How does an antibody grip a surface where greasy side chains lie among charged ones? The site on the mRNA interferase RelE/StbE from Bacillaceae mixes both across its strands, helices and loops, and covering the hydrophobic groups risks stripping water from their polar neighbours. Every structure and binding effect here is a computed prediction, not a measurement, and may be mistaken.

Target: MTSNYRVIIEKKAEKFIKKQDVIRKKQIMKVIEQLQVDPYRVGNVKPVKGSDFETYRYRLGDFRLIYRIHNDELLILVLDIGPRGSIYK

Starting antibody Fv: VH: QVQLQQSGAELVRPGTSVKVSCKASGYNFTSYSMEWIKQRPGQGLEWIGVILIREGVTNYNEKFRVKATLTADKSSSTAYMQLSSLTSDDSAVYFCARDQFKYWGQGTLVTVSA VL: DIVMTQAAPSVPVTPGESVSISCRSSKSLQSSNGKPNLFWFLQRPGQSPQVLIYRVSNRASGVPDRFSGSGSGTAFTLRISRVEAEDVGVYYCMQSVVFPVTFGSGTRLEIK

In silico complex, binder last:
Amino acid sequence: MTSNYRVIIEKKAEKFIKKQDVIRKKQIMKVIEQLQVDPYRVGNVKPVKGSDFETYRYRLGDFRLIYRIHNDELLILVLDIGPRGSIYK
Amino acid sequence: QVQLQQSGAELVRPGTSVKVSCKASGYNFTSYSMEWIKQRPGQGLEWIGVILIREGVTNYNEKFRVKATLTADKSSSTAYMQLSSLTSDDSAVYFCARDQFKYWGQGTLVTVSA
Amino acid sequence: DIVMTQAAPSVPVTPGESVSISCRSSKSLQSSNGKPNLFWFLQRPGQSPQVLIYRVSNRASGVPDRFSGSGSGTAFTLRISRVEAEDVGVYYCMQSVVFPVTFGSGTRLEIK
């Protein structure tokens, strides 16, 4: 099944994902797939304060995934992913 | 009204680089991405890539990942595409487009000739 | 990559007749929450492509209602009722559902 949203993963997030073990990679990609289907119906999400653009934080255990929704263009940009204390803002 | 004004035709030598510009007006430049498309004479359309202007983040068709570099200058509301190591296969008309392909530039002819 | 196929490279038509242009994708474009980002463009000689249809069946602003789009899954159709001389050009389908964005090879509409 194809999704409604195109996904771009920023380089540093891509590098982080590439370094993860197979289990963690699958978990991350499952989250991204859920976002692609409908980013407004995904749990474990809070808006990022101080952003003037639709930016959200998804909780994946001890990891956080930061993403932005370009809704008019049906596009999701994954900005960052990593352990809670290391996330770029 | 939205306008995308591209730079003029380029006649360049093989092995060199060229940079095509796409100047945007009539909208908030950082609020939209910019797509780039190639059309060789008598051939169809090929998508090169997209730049998200606000973030400066790009995504390329793998065919063009080494060939093309997409950038933007927010202060001048201008998007750029640089083509490197030019060959005759790069001779084409290049378009910028935005807003889910609703608005297109007029095209820029690049001719690579020895 | 999703390959978009337009089997007919050209279609001759008599003015006033209707025509259909077909487009097939190598992979289903079906969307879980609506119509996929499947577009139809017209490129007239010497011009940039112009969007006619977006999301399978929605006409772009200013496009006459004699243009209509339909389809789902892997098969999509552009229908042009009562073809006029100004409709001459090359028609492209395009998907913007997954990267890379891909276009069909084009179908030239020729008035006879």

Numbering is sequential along each chain. Binder residues carry VH or VL, and all others belong to the target.

Q: Round 1 tries VH E55->M / VH T58->W / VL V97->Y. The glutamate salt-bridges R68, hydrogen-bonds to H70 and touches L77; the other two only graze the target. What happens?

A: The variant ranks far worse, with no reliable bound model. Losing the glutamate's polar partners may contribute, but so may either new aromatic ring.

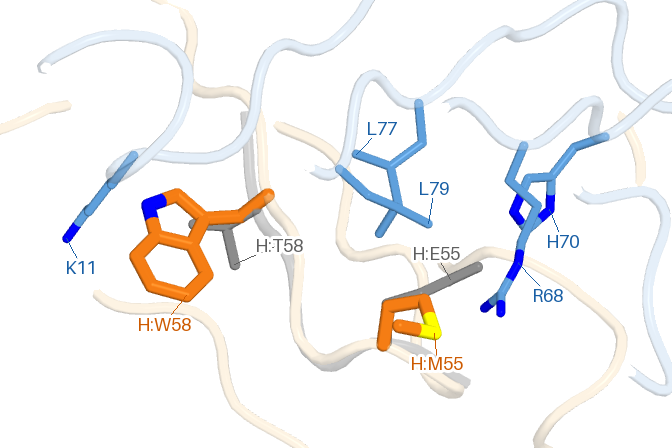
VH E55->M / VH T58->W laid onto the earlier pose near R68, H70 and L77, with old side chains gray, new ones orange and target residues blue. These views use one predicted model apiece and draw its polar contacts as dashes; the description keeps to bonds found in a majority of the models.

Q: Round 2 makes VH D99->G / VL N37->Q. The aspartate has no lasting contact, and the asparagine brushes L74. Do they matter?

A: Predicted binding is improved, and this becomes the running best. The longer glutamine rests against L74, VH Q100 bonds to the E73 backbone, and VL S32 bonds to N4. Removing an acid near E73 may also ease repulsion.

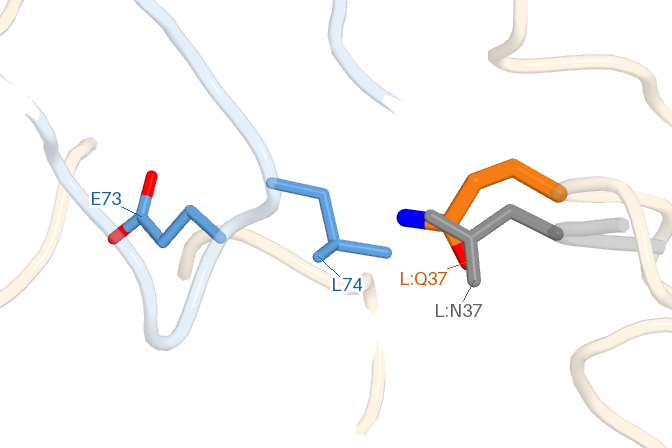
VL N37->Q beside E73 and L74.

Q: Round 3 is VH S33->A / VH G99->D / VL Q37->N. The serine hydrogen-bonds to E73, the glycine grazes it, and the glutamine touches L74. How does it rank?

A: It ranks worse. Alanine keeps only the backbone hydrogen bond to E73, while the L74 packing and the VL S32 bonds disappear. Because round 2 is also reversed, the hydroxyl's own worth stays uncertain.

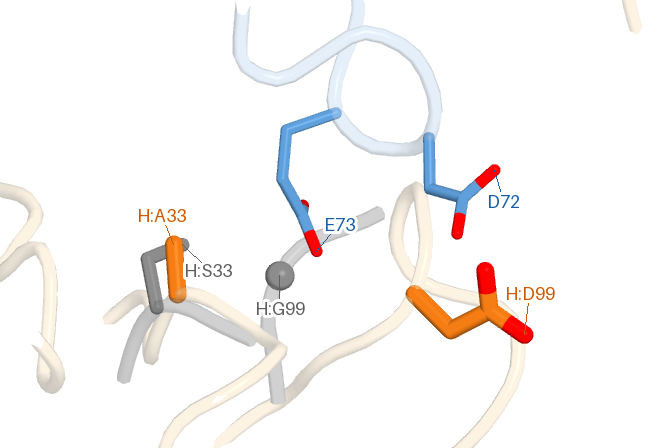
VH S33->A / VH G99->D near D72 and E73.

Q: Round 4 brings VH S33->D / VH L52->F / VH N59->D. The serine bonds to E73, the leucine covers I8, L75 and L77, and the asparagine meets I8. What do you expect?

A: Predicted binding is greatly reduced, and no dependable pose emerges. An acid facing E73 could be repelled, and phenylalanine could crowd the hydrophobic patch.

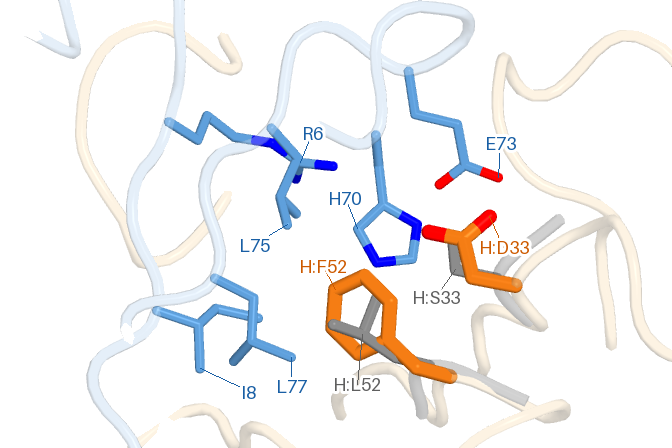
VH L52->F / VH S33->D laid onto the earlier pose near I8, E73, L75 and L77.

Q: In round 5, VH Q100->K / VL V98->I / VL P100->S replaces a glutamine bonded to the E73 backbone, a valine skimming R6 and a proline without steady contact. Which way does it go?

A: It is superior by the score and is carried forward. The pose shifts: lysine bonds to the D72 backbone, isoleucine meets V7, and VH Y32 reaches D72. A positive charge plausibly suits this acidic loop, and removing proline may let the binder's loop resettle.

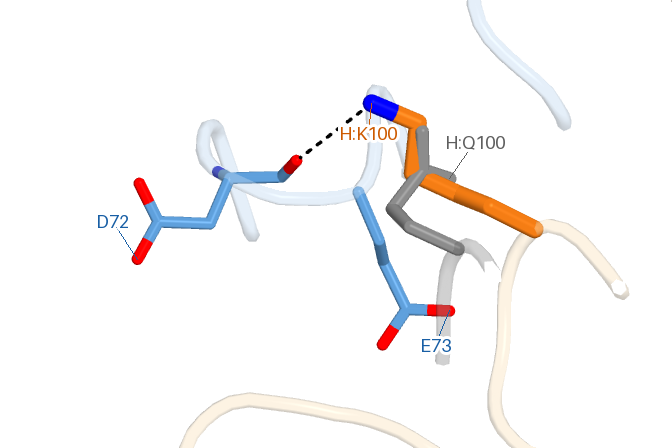
VH Q100->K beside D72 and E73.

Q: Round 6 tests VL S31->L / VL V97->M / VL F99->N. The serine hydrogen-bonds to N4. The other two pair with the V7 backbone, and the phenylalanine also lies against I9. What follows?

A: The set is predicted to strengthen binding and becomes the running best. Leucine spans N4, E33, Q36 and V37, asparagine bonds to the I9 backbone, and the V7 pairing persists. Either the broader packing or the new bond could be responsible.

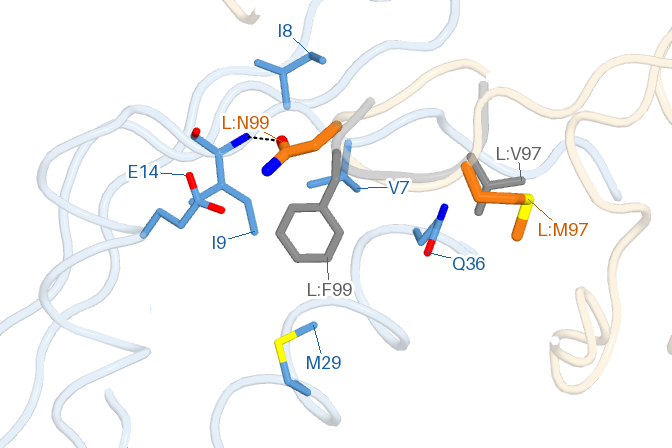
VL F99->N / VL V97->M around V7, I9 and Q36.

Q: Round 7, VH S33->Y / VH E55->L, changes the serine bonded to E73 and the glutamate bonded to R68 and H70. How do less polar side chains fare?

A: They are predicted to weaken binding. Tyrosine leans on E73 and L75, while leucine scarcely reaches R68 and L77. The added packing apparently cannot repay the lost salt bridge and hydrogen bonds.

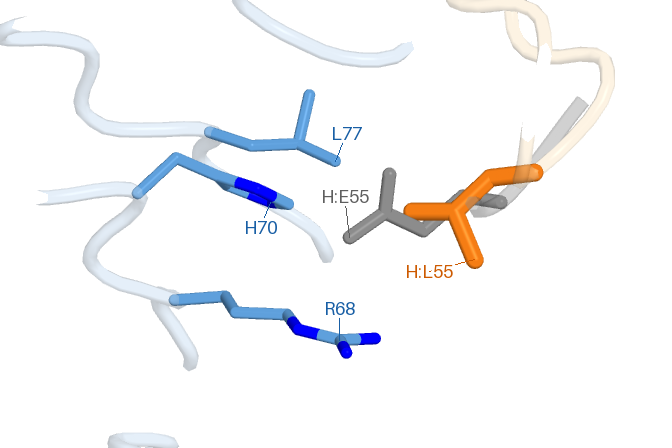
VH E55->L near R68, H70 and L77.

Q: Round 8 is VL L31->Y / VL Q37->N / VL N99->F. The leucine covers N4 and the helix around Q36, the glutamine touches N4 and R6, and the asparagine bonds to V7 and I9. Better or worse?

A: It is inferior by the score. Tyrosine bonds to Q36 but leaves N4 and V37, and VL N37 loses R6. Phenylalanine trades hydrogen bonds for packing against I9 and M29. The cost may be shared.

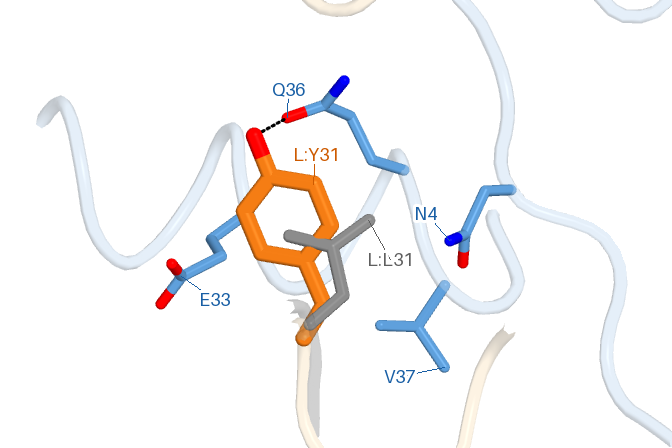
VL L31->Y among N4, E33, Q36 and V37.

Q: Round 9 offers VH S33->N / VL K35->E. The serine bonds to E73, and the lysine's backbone bonds to T2 and N4. What is your guess?

A: Predicted binding is essentially unchanged, so the round 6 design stays. Asparagine still bonds to E73, and glutamate still engages T2 and N4 through its backbone, which may explain the indifference to charge.

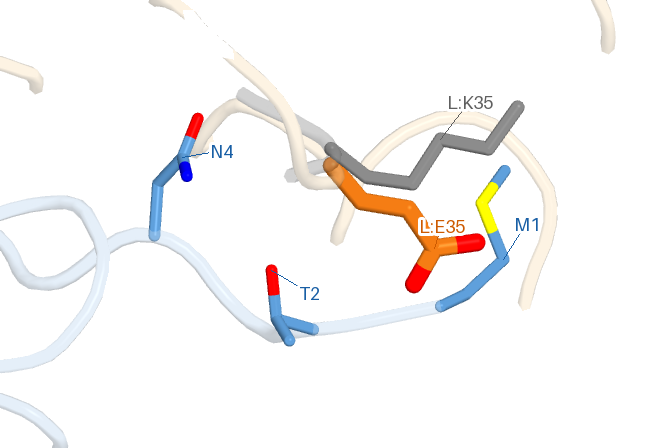
VL K35->E beside M1, T2 and N4.

Q: Round 10 applies VH E35->D / VH R54->G / VL R55->M. The glutamate salt-bridges R6, the VH arginine lies on F53 and H70, and the VL arginine bonds to S3. What is the effect?

A: The substitutions are predicted to be tolerated, but are not kept. Aspartate preserves the salt bridge, methionine still touches S3, and glycine loses contact. New packing elsewhere, including VH V50 on I8, may compensate.

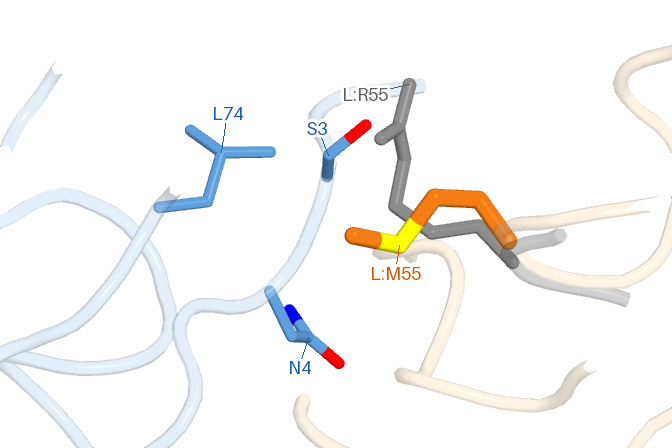
VL R55->M near S3, N4 and L74.

Q: Round 11 makes VH V57->M / VL S32->L / VL V101->W. The VH valine touches E10 and L77, the serine grazes E33 and V37, and the VL valine grazes R6. What does extra bulk do?

A: Here it is predicted to be damaging. Methionine keeps the same partners, leucine engages E33 and V37, and tryptophan covers R6 and I8. These contacts do not explain the decline.

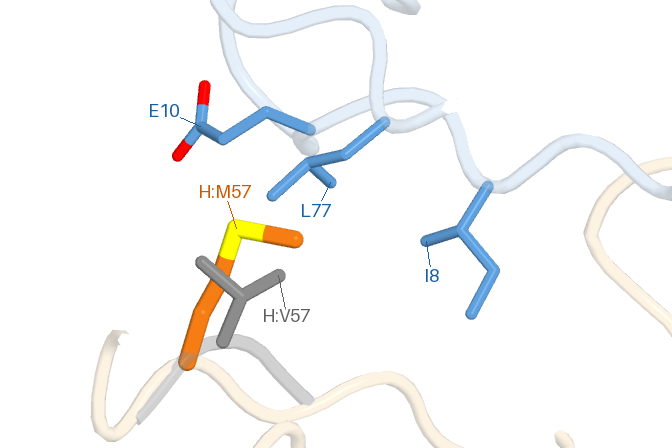
VH V57->M beside I8, E10 and L77.

Q: Round 12 is VH Y32->Q / VH N59->L / VL S96->R. The tyrosine rests on D72 and E73, the asparagine on I8, and the serine on R6. Where does it land?

A: It ranks far worse, in a different pose. Glutamine has no steady partner, leucine meets R6, and arginine meets E73. Repulsion between the new arginine and R6 is one possible cause.

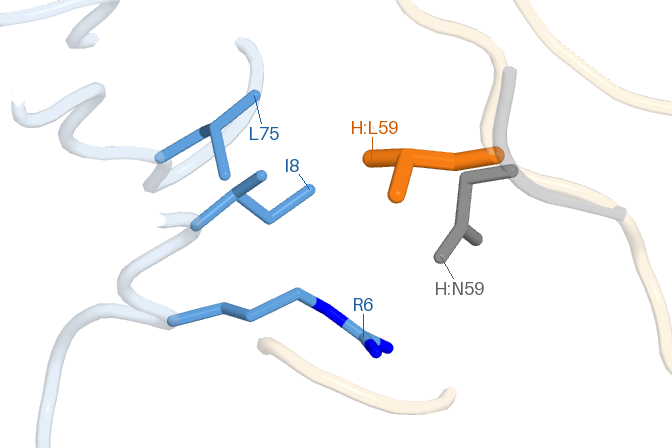
VH N59->L near R6, I8 and L75, with the old binder laid onto the new pose.

Q: Round 13 tries VH R54->L / VL N33->G / VL G34->A. The arginine contacts F53 and H70, the asparagine skims V37, and the glycine skims T2 and N4. What results?

A: It ranks about level, and the running best stands. Leucine keeps the arginine's partners and alanine reaches V37, suggesting that VH position 54 needs no charge.

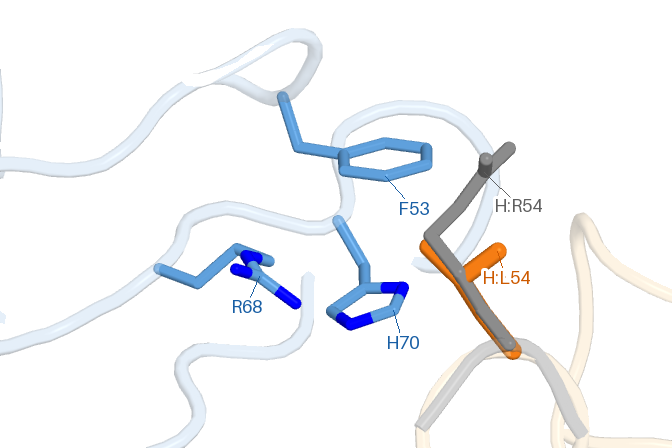
VH R54->L near F53, R68 and H70.

Q: Round 14 introduces VL S96->E / VL N99->M / VL V101->D. The serine and valine sit by R6, while the asparagine bonds to V7 and I9. How does it compare?

A: Predicted binding is about the same, and nothing is carried forward. Both acids salt-bridge R6, while methionine keeps the V7 bond but swaps the I9 bond for packing. The cost of dehydrating the acids may cancel their attraction.

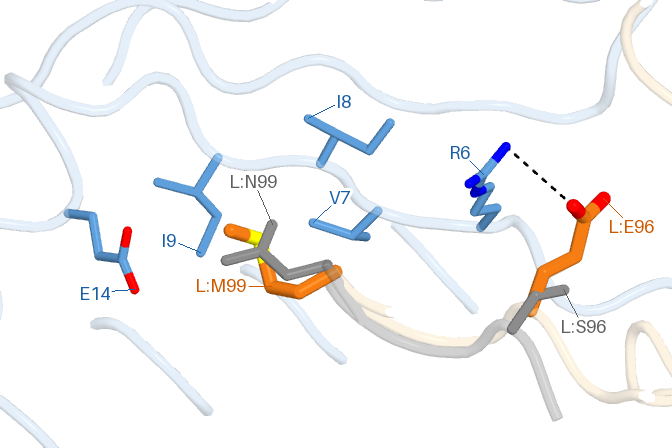
VL N99->M / VL S96->E along R6, V7, I8 and I9.

Q: Round 15 makes VH L52->V / VL G34->I / VL K35->R. The leucine covers I8 and L77, the glycine brushes T2 and N4, and the lysine's backbone bonds to both. What changes?

A: The variant is roughly equal by the score and is not adopted. Valine covers I8, L75 and L77, and isoleucine meets N4 and V37, but arginine loses the T2 bond. Gains and losses seem to balance.

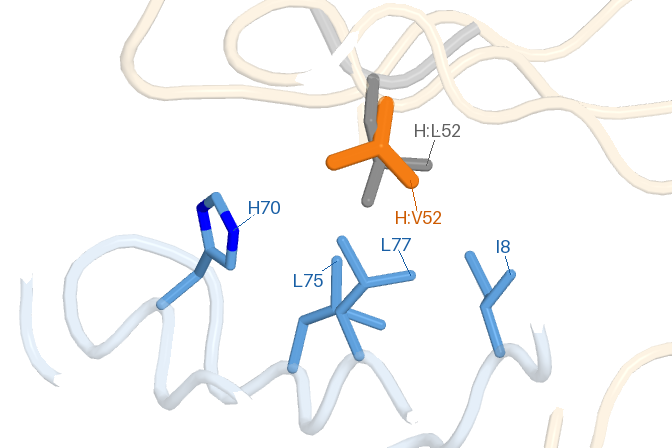
VH L52->V among I8, H70, L75 and L77.

The overall best is the round 6 design, which combines the substitutions of rounds 2, 5 and 6 and ranks far better than the start: VH: QVQLQQSGAELVRPGTSVKVSCKASGYNFTSYSMEWIKQRPGQGLEWIGVILIREGVTNYNEKFRVKATLTADKSSSTAYMQLSSLTSDDSAVYFCARGKFKYWGQGTLVTVSA VL: DIVMTQAAPSVPVTPGESVSISCRSSKSLQLSNGKPQLFWFLQRPGQSPQVLIYRVSNRASGVPDRFSGSGSGTAFTLRISRVEAEDVGVYYCMQSMINSVTFGSGTRLEIK

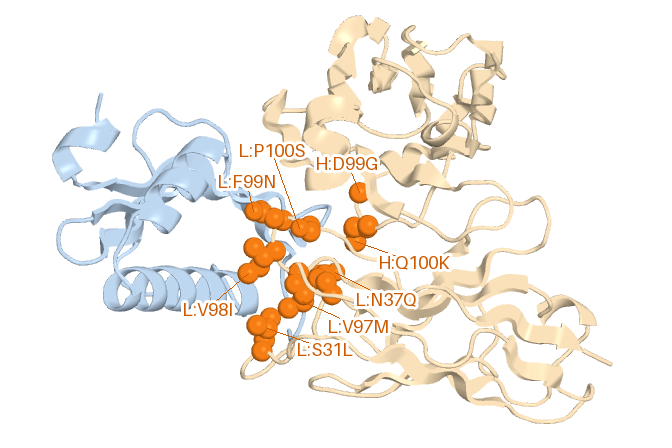
The final complex, with the target pale blue, the binder pale orange and side chains that differ from the start as orange spheres.

What, then, does this target want? On VH, the predictions favor acids at 35 and 55 facing R6 and R68, an aliphatic residue at 52 over I8 and L77, and a small, neutral hydrogen-bonding residue at 33 beside E73. Tyrosine at 32, glycine at 99 and lysine at 100 complete the favored arrangement by the acidic loop.

On VL, they favor leucine at 31 against the helix, glutamine at 37 by N4 and R6, isoleucine at 98, and backbone pairing from 97 and 99 to V7, with asparagine at 99 also bonding to I9. These substitutions arrive in groups, so individual credit remains uncertain.

The predictions disfavor combinations that place like charges beside E73 or R6, give up the R68 salt bridge, or add large aromatic rings at VH 33, VH 52, VL 31 or VL 101.